Designing a nanobody against the Rpn6 N-terminal domain

The starting nanobody covers a largely helical surface on its target, a protein containing the N-terminal domain of 26S proteasome regulatory subunit Rpn6. CDR1 and CDR2 lie along a hydrophobic stripe edged with acidic residues, while CDR3 reaches across to a neighbouring helix.

Target sequence: MAAAAVVEFQREASIDILHSIVKRDIQENDEEAVQVKEQSILELGSLLAKTGQAAELGGLLKYVRPFLNSISKAKAARLVRSLLDLFLDMEAATGQEVELCLDGEIA

Starting nanobody: QVQLQESGGGLVQAGGSLRLSCAASGSTLIIAARGWYRQAPGKEREFVATISNNGRTLYADSVKGRFTISRDNAKNTVYLQMNSLKPEDTAVYYCAVMALLRYGSSDLENYWGQGTQVTVSS

Predicted complex (target, then binder):
């Protein structure tokens, strides 16, 4: 088995674990848990962008929508901007057009 | 603070079988995958097999069809069933855990056991 296959396996394993953390229910008044989930969403988004997984990155924004409701509007806006920047960077690098479906909960 | 304990190594004749076990204990690591590596004298450590948290597997070409990795989540243990052993399989076998150091990191780190000797005589 080539070394590239092991690296790819490890990257997919990272994505799987981050996805499970992102899915985890947290107490909204637990600031550490909120920060960890926010960080995990960003790291997952970064890995999906680096691996060109456009559909999965678009799905991440839809999936995190309930979490946006559980944090301040300022934090939600920063998180959405960070994820949009990842989409734009990935689209520029791959030429892939990614549908962003984000309703007005940031406003 | 993860501790990895390998067992099941030993001396076996070519064509024989061994089953390695690796129990993990400790706290605080988010384990993405478990695996086995091996190192023969004078050689670099090489990949043997890995199994992810969701059950996907990957094998080195040299062991495909002869080795099977499996896990028992209730016992926090990973196994390597080694069949049709060859003298070339002689090595110290290391259990490895691929884990995130902390929540929110995408960086996987390998944590290693102390190794168990497998010797295949001709």
């Amino acid at each position: 088995m080539a070394a590239a296959a092991v690296v790819e396996f490890q990257r997919e394993a990272s994505i799987d674990i981050l996805h499970s953390i992102v899915k985890r229910d947290i107490q909204e008044n637990d600031e550490e848990a909120v920060q960890v989930k926010e960080q995990s969403i960003l790291e997952l988004g970064s890995l999906l962008a680096k691996t060109g997984q456009a559909a999965e990155l678009g799905g991440l924004l839809k999936y995190v929508r309930p979490f946006l409701n559980s944090i301040s509007k300022a934090k939600a806006a920063r998180l959405v901007r960070s994820l949009l920047d990842l989409f734009l960077d990935m689209e520029a690098a791959t030429g892939q057009e990614v549908e962003l479906c984000l309703d007005g909960e940031i406003a | 603070q993860v501790q990895l304990q390998e067992s099941g190594g030993g001396l076996v004749q070519a064509g024989g079988s061994l089953r390695l076990s690796c129990a993990a204990s400790g706290s605080t690591l988010i384990i993405a995958a478990r695996g086995w590596y091996r190192q023969a004298p004078g050689k670099e450590r090489e990949f043997v097999a890995t199994i992810s948290n969701n059950g996907r597997t990957l094998y080195a070409d040299s062991v495909k069809g002869r080795f099977t990795i499996s896990r028992d989540n209730a016992k926090n243990t990973v196994y390597l069933q080694m069949n049709s052993l060859k003298p070339e399989d002689t090595a110290v076998y290391y259990c490895a855990v691929m884990a995130l150091l902390r929540y929110g990191s995408s960086d996987l780190e390998n944590y290693w056991g102390q190794g168990t000797q497998v010797t295949v005589s001709s």

All structures here are computed, and every binding outcome is inferred from them rather than measured. Numbering runs sequentially along each chain, not by an antibody scheme. Target residues are always labelled as such, and all others belong to the binder. Each step makes its substitutions in the current lead, the best design so far, and is compared with it.

1. What does A32V/L58W do to the strength of the complex? Prediction: it weakens it greatly. A32 in CDR1 rests on target A13, and L58 in CDR2 covers target A5, V6 and F9. With both enlarged, the nanobody cannot be placed reliably. Crowding of snug hydrophobic contacts is plausible, though neither substitution can be singled out. The starting design remains the current lead.

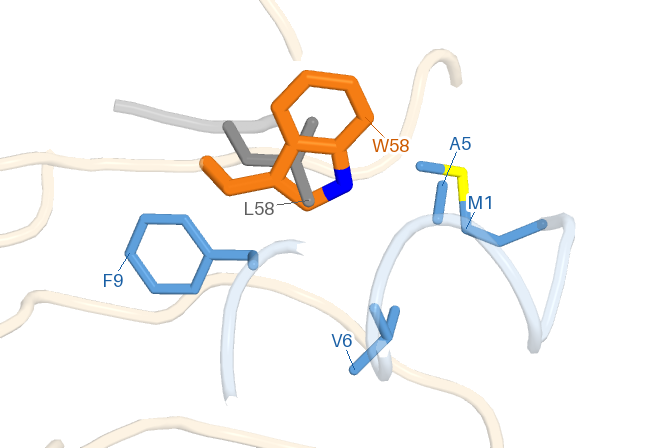
L58W beside target M1, A5, V6 and F9, with the old side chain gray, the new one orange and target residues blue. In every panel, a dashed line is a polar contact in that particular model; some don't hold up in repeat predictions, and the text doesn't count them.

2. Could you say whether Y103P/G104P is a favourable change for binding the target? Prediction: yes, favourable. In CDR3, Y103 gives up packing on target I21 and V36 and a hydrogen bond to target R24, while G104 loses its backbone hydrogen bond to target S40. Neither proline holds a lasting contact, and S106 and L108 also lose packing, although I30 gains target I21. The contacts alone do not explain the improvement; the prolines may stiffen the loop in a useful shape. Both are carried forward.

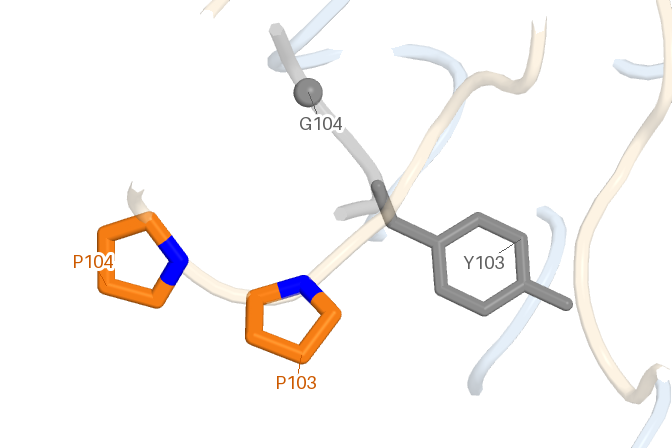
Y103P/G104P with the old binder laid onto the new pose and no target residue near enough to draw.

3. What is your best estimate of whether L100Y/L108D strengthens, weakens or preserves binding? Prediction: it weakens it sharply. In CDR3, Y100 lies against target S14 and L18, as L100 does. L108 grazes target Q10, whereas D108 grazes target S14, and N53 loses target I17. A carboxylate with no positive partner may be costly, as may the bulkier ring. Neither is kept.

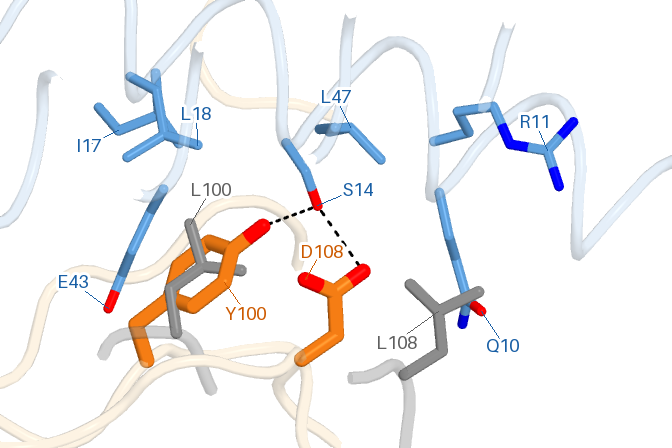
L100Y/L108D among target Q10, R11, S14, I17, L18, E43 and L47.

4. Is the effect of I30W/L58K on affinity enhancing, neutral or detrimental? Prediction: strongly detrimental. I30 in CDR1 sits on target I17 and I21, and L58 on target V6 and F9. The variant has no dependable binding pose, perhaps because one hydrophobic patch receives a large ring and the other a charge. The current lead stands.

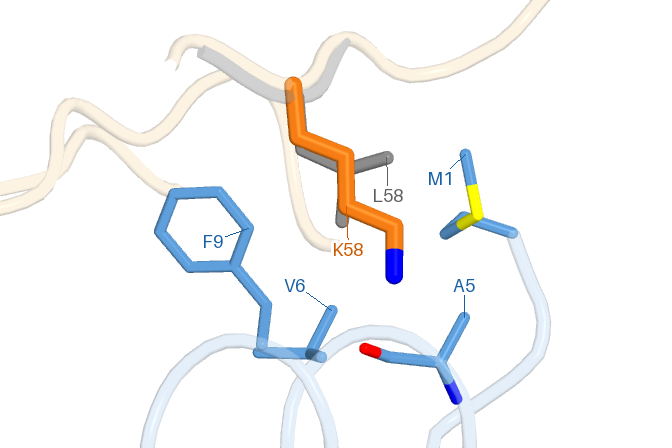
L58K near target M1, A5, V6 and F9, with the variant laid onto the earlier pose.

5. Judge the N54T/L101I variant: does binding drop, hold or climb? Prediction: it drops steeply. Position 54 in CDR2 only brushes target D16, before and after. In CDR3, L101 lies against target Q39 and E43, but I101 merely skims target E43, while P103 picks up target Q39. Both new side chains branch next to the backbone, which may suit these loops poorly. The pair is discarded.

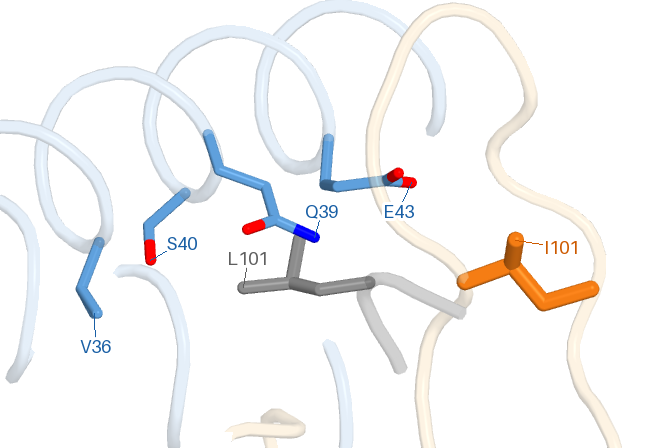
L101I beside target V36, Q39, S40 and E43.

6. What does I30S do to the strength of the complex? Prediction: it weakens it. I30 nestles against target I17 and I21, which the small, polar serine hardly reaches. This single substitution suggests that hydrophobic contact with these isoleucines matters, and I30 stays.

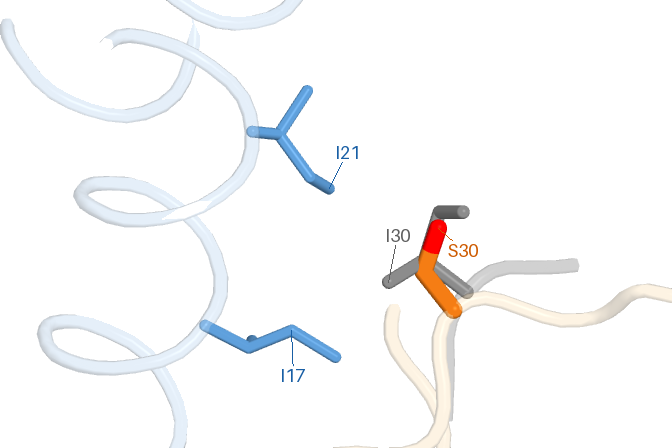
I30S beside target I17 and I21.

7. Could you say whether P104G is a favourable change for binding? Prediction: no, unfavourable. P104 has no stable target contact, while the restored glycine lightly touches target Q39, S40 and E43. A32 and L100 gain target I17 and P103 gains target V36, but N53 loses target I17 and L100 loses target L18. The reversal isolates a benefit from P104, probably through its restraint of the backbone. The proline stays.

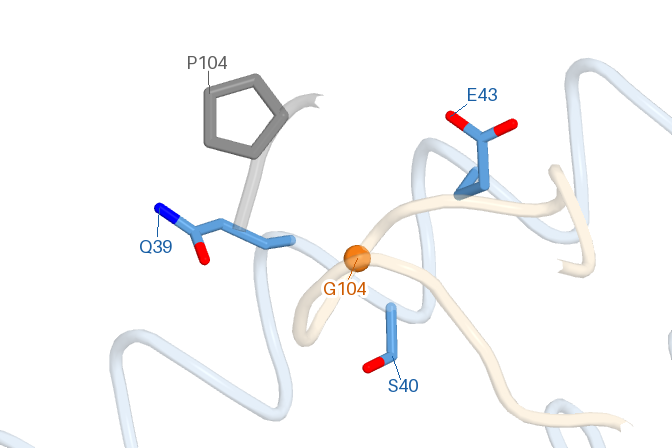
P104G near target Q39, S40 and E43, with the old binder laid onto the new pose.

8. By your best estimate, does Y59W/L108I strengthen, weaken or preserve binding? Prediction: it weakens it. Y59 in CDR2 has a glancing contact with target M1 that W59 lacks. I108 settles on target S14, whereas L108 only grazes target Q10. These small changes do not explain the loss, and the current lead is unchanged.

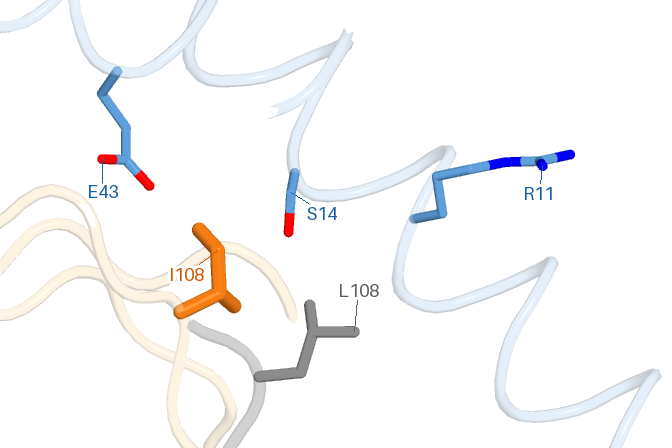
L108I beside target R11, S14 and E43.

9. How would you classify S52I/L58W for affinity: enhancing, neutral or detrimental? Prediction: detrimental. In CDR2, S52 rests on target F9 and L58 on target V6 and F9. The pose shifts, putting I52 on target E12 and A13 and W58 on target E8, F9 and E12. Despite new packing elsewhere, N53 loses target I17, and R56 loses both target F9 and a salt bridge to target D16. The added bulk seems to displace CDR2, and neither substitution is kept.

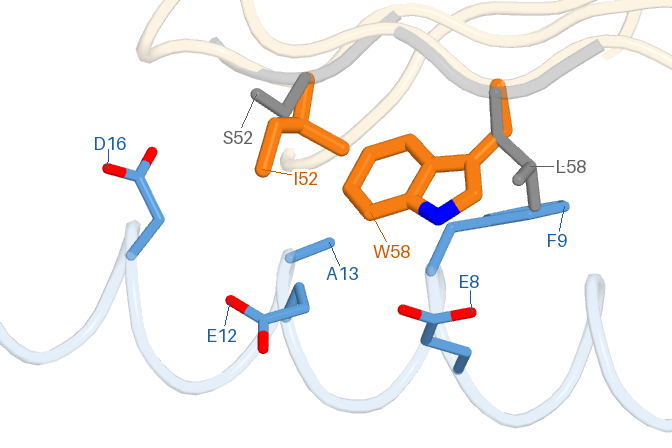
S52I/L58W near target E8, F9, E12, A13 and D16, with the old binder laid onto the new pose.

10. Judge the L29Y/L100K variant: does binding drop, hold or climb? Prediction: it climbs. L29 in CDR1 has no lasting contact, but Y29 hydrogen-bonds to target R24 and lies against target E32 and V36. K100 trades leucine's packing on target S14 and L18 for packing on target I21 and a salt bridge to target E43. Both new side chains pair a hydrophobic body with a polar tip, which plausibly suits this mixed surface. They share the credit and join the current lead.

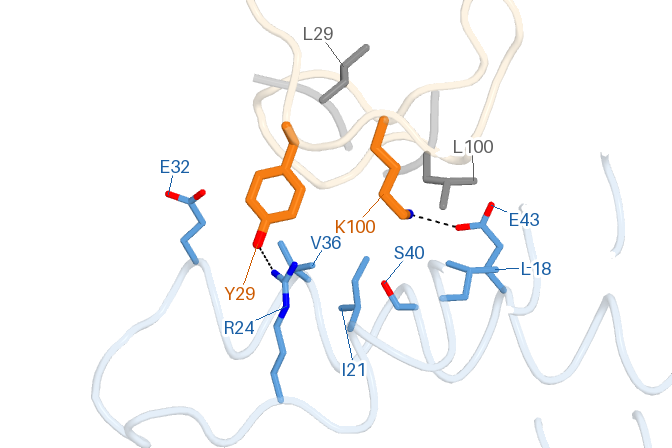
L29Y/L100K near target L18, I21, R24, E32, V36, S40 and E43, with the old binder laid onto the new pose.

11. What does I51P/N54I do to the strength of the complex? Prediction: it weakens it severely. In CDR2, I51 and N54 only skim target F9 and D16 respectively, yet the variant finds no reliable pose. Such faint contacts explain little. Proline may disrupt the strand entering the loop, or isoleucine may fit its turn badly. Neither is adopted.

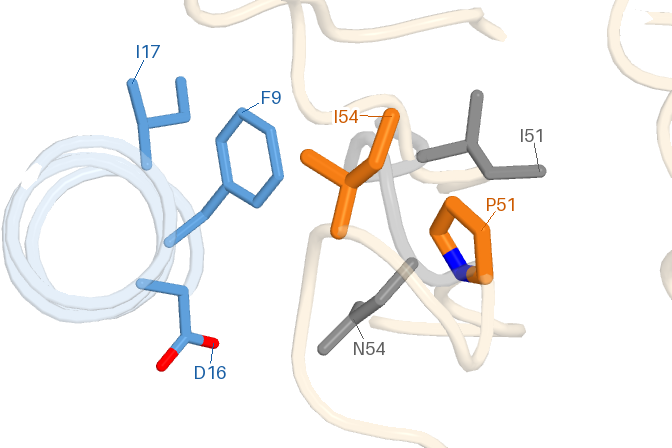
I51P/N54I beside target F9, D16 and I17.

12. Could you say whether K100L/D107E is a favourable change for binding? Prediction: no, highly unfavourable. L100 only brushes target L18 and I21 and cannot make lysine's salt bridge to target E43. D107, also in CDR3, lies against that glutamate despite their like charges, whereas E107 has no steady contact. Y29 and P104 also lose target V36. The missing salt bridge is a likely contributor, though this pair does not isolate it. K100 and D107 stay.

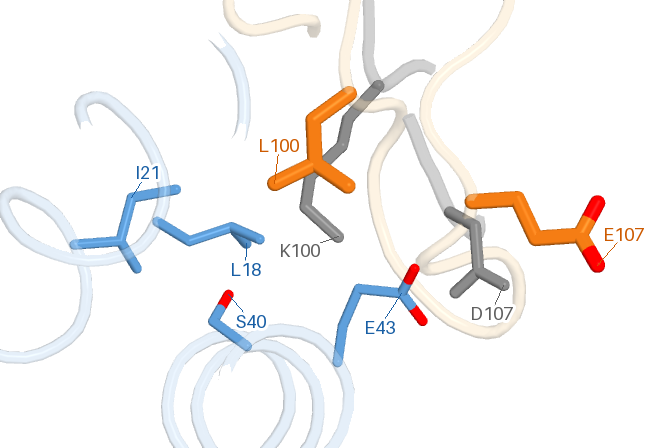
K100L/D107E beside target L18, I21, S40 and E43.

13. What is your best estimate of whether L58F/M98V strengthens, weakens or preserves binding? Prediction: it weakens it greatly. L58 covers target A5, V6 and F9, and M98 in CDR3 stretches along target Q10, A13 and S14. No trustworthy pose emerges for the variant. Phenylalanine may be too bulky, valine too short, or both. The current lead stands.

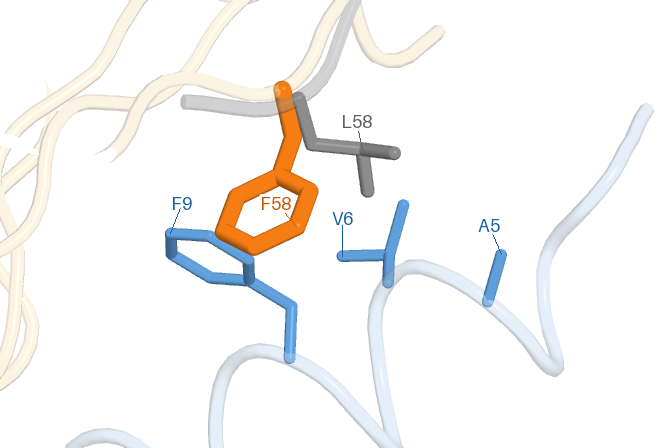
L58F near target A5, V6 and F9, with the variant laid onto the earlier pose.

14. Is the effect of A32I on affinity enhancing, neutral or detrimental? Prediction: strongly detrimental. A32 now rests on target I17, while I32 presses on target A13 and S14. Y29 loses target V36, M98 loses target S14 and K100 loses target I21, and new packing on target Q39 and E43 does not compensate. The larger side chain probably disturbs a close fit, consistent with step 1. Alanine stays.

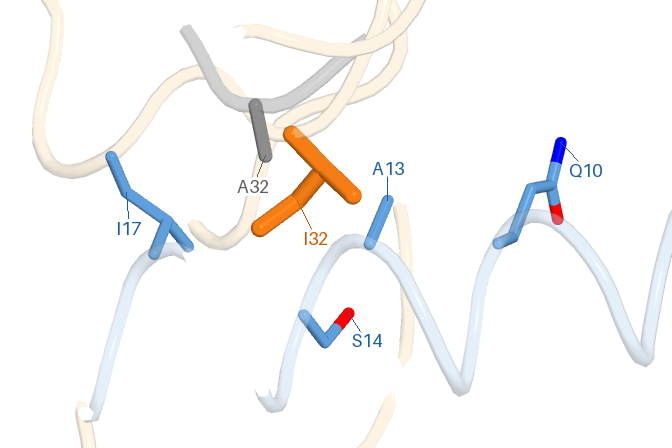
A32I beside target Q10, A13, S14 and I17.

15. Judge the L108Y variant: does binding drop, hold or climb? Prediction: it drops. In the current lead, L108 tucks against target S14, I17 and L18 and makes a backbone hydrogen bond to target E43. Y108 retains only target S14, and K100 and P104 also lose packing. Leucine's shape apparently fits better than a flat ring, and it is retained.

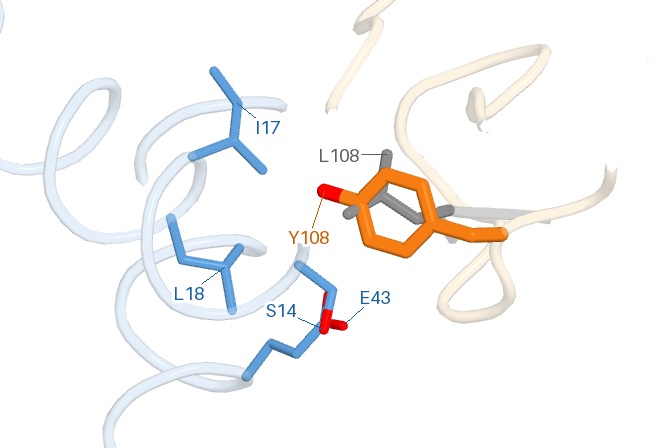
L108Y beside target S14, I17, L18 and E43.

16. What does P104R/S105G do to the strength of the complex? Prediction: it weakens it. In CDR3, P104 now lies on target E32 and V36, which R104 exchanges for a hydrogen bond to target Q35. G105 lacks serine's faint touch on target Q39, and R102 loses its salt bridge to target E32. Removing proline and adding glycine may loosen the loop, in keeping with step 7. Neither substitution is kept.

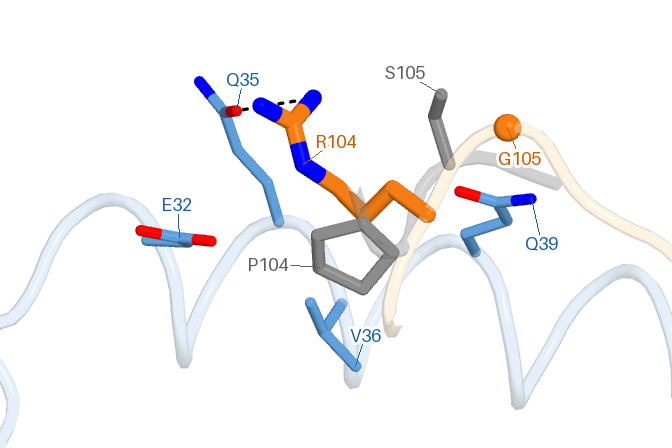
P104R/S105G beside target E32, Q35, V36 and Q39.

17. Could you say whether T57V/R102K is a favourable change for binding? Prediction: neutral, neither favourable nor harmful. Position 57 in CDR2 grazes target F9 either way. K102 in CDR3 lacks arginine's salt bridge to target E32, while Y29 gains target I21. The bridge may contribute little, or its loss may be offset. The current lead is unchanged.

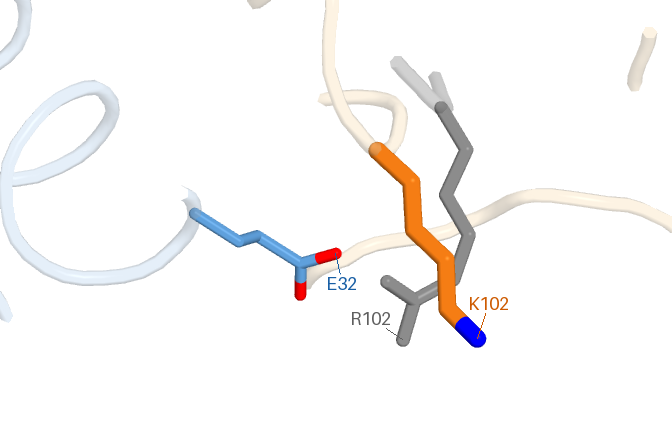
R102K beside target E32.

18. By your best estimate, does N54R strengthen, weaken or preserve binding? Prediction: it preserves it. N54 scarcely reaches target D16, whereas R54 lies against it and forms a salt bridge. However, R56 loses its own bridge to that aspartate, so one arginine seems simply to replace the other. N54R is not carried forward.

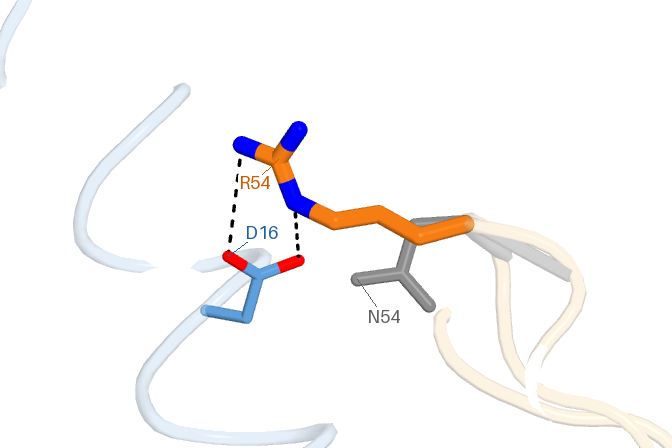
N54R beside target D16.

19. How would you classify T28I for affinity: enhancing, neutral or detrimental? Prediction: enhancing. Neither side chain at this CDR1 position keeps contact with the target. Elsewhere, K100 gains a hydrogen bond to target Q39 and P103 settles on target E32 and Q35, while I30 loses target I21, P104 loses target V36 and R56 loses its bridge to target D16. The benefit appears indirect, and the contacts do not establish its cause. T28I joins the current lead.

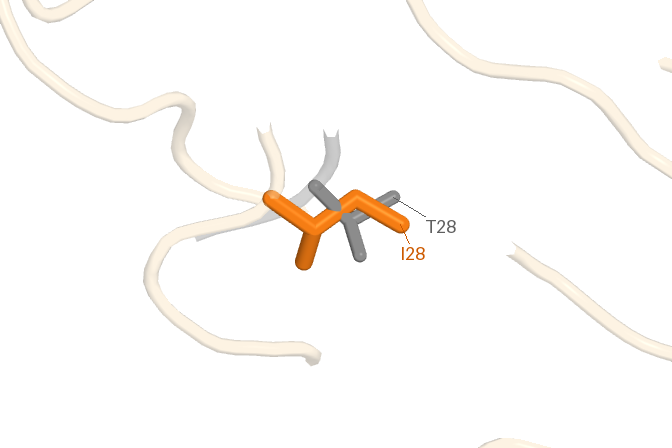
T28I with no target residue near enough to draw.

The best design overall carries T28I/L29Y/L100K/Y103P/G104P. It is predicted to bind far better than the starting nanobody, with a confidently modelled interface.

Final nanobody: QVQLQESGGGLVQAGGSLRLSCAASGSIYIIAARGWYRQAPGKEREFVATISNNGRTLYADSVKGRFTISRDNAKNTVYLQMNSLKPEDTAVYYCAVMAKLRPPSSDLENYWGQGTQVTVSS

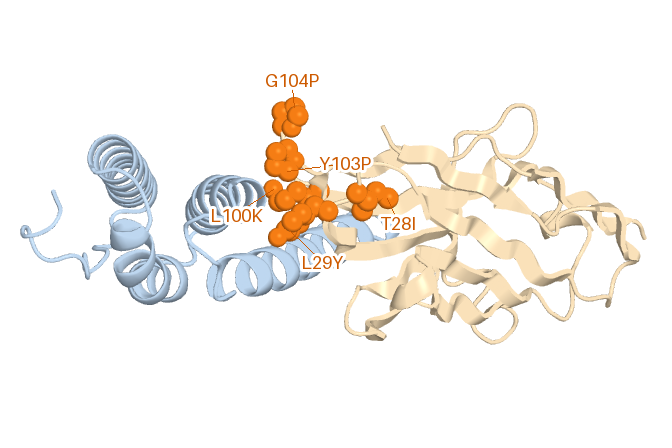
The whole final complex, with the target pale blue, the binder pale orange and side chains that differ from the start as orange spheres.

What does this target want from a binder? The predictions favour closely fitted cover for its hydrophobic stripe. F47, T50, S52, R56 and L58 cover the patch at target A5, V6 and F9, with R56 also bridging to target E12. I30, A32, N53 and L108 gather around target I17, and M98 lies on target Q10 and S14. Single substitutions support a hydrophobic residue at 30, a small one at 32 and leucine over tyrosine at 108.

Toward the neighbouring helix, the predictions favour side chains that both pack and make polar bonds: Y29 reaching target R24, E32 and V36, together with K100 reaching target Q39 and E43. They also favour proline at 104, alongside P103, and isoleucine at 28, away from direct contact.

The predictions argue against extra bulk at 32 and against replacing P104. Every variant with an aromatic or charged residue at 58 also fares worse, although each carries a second substitution. A new salt bridge offers no predicted gain where it merely displaces an existing one.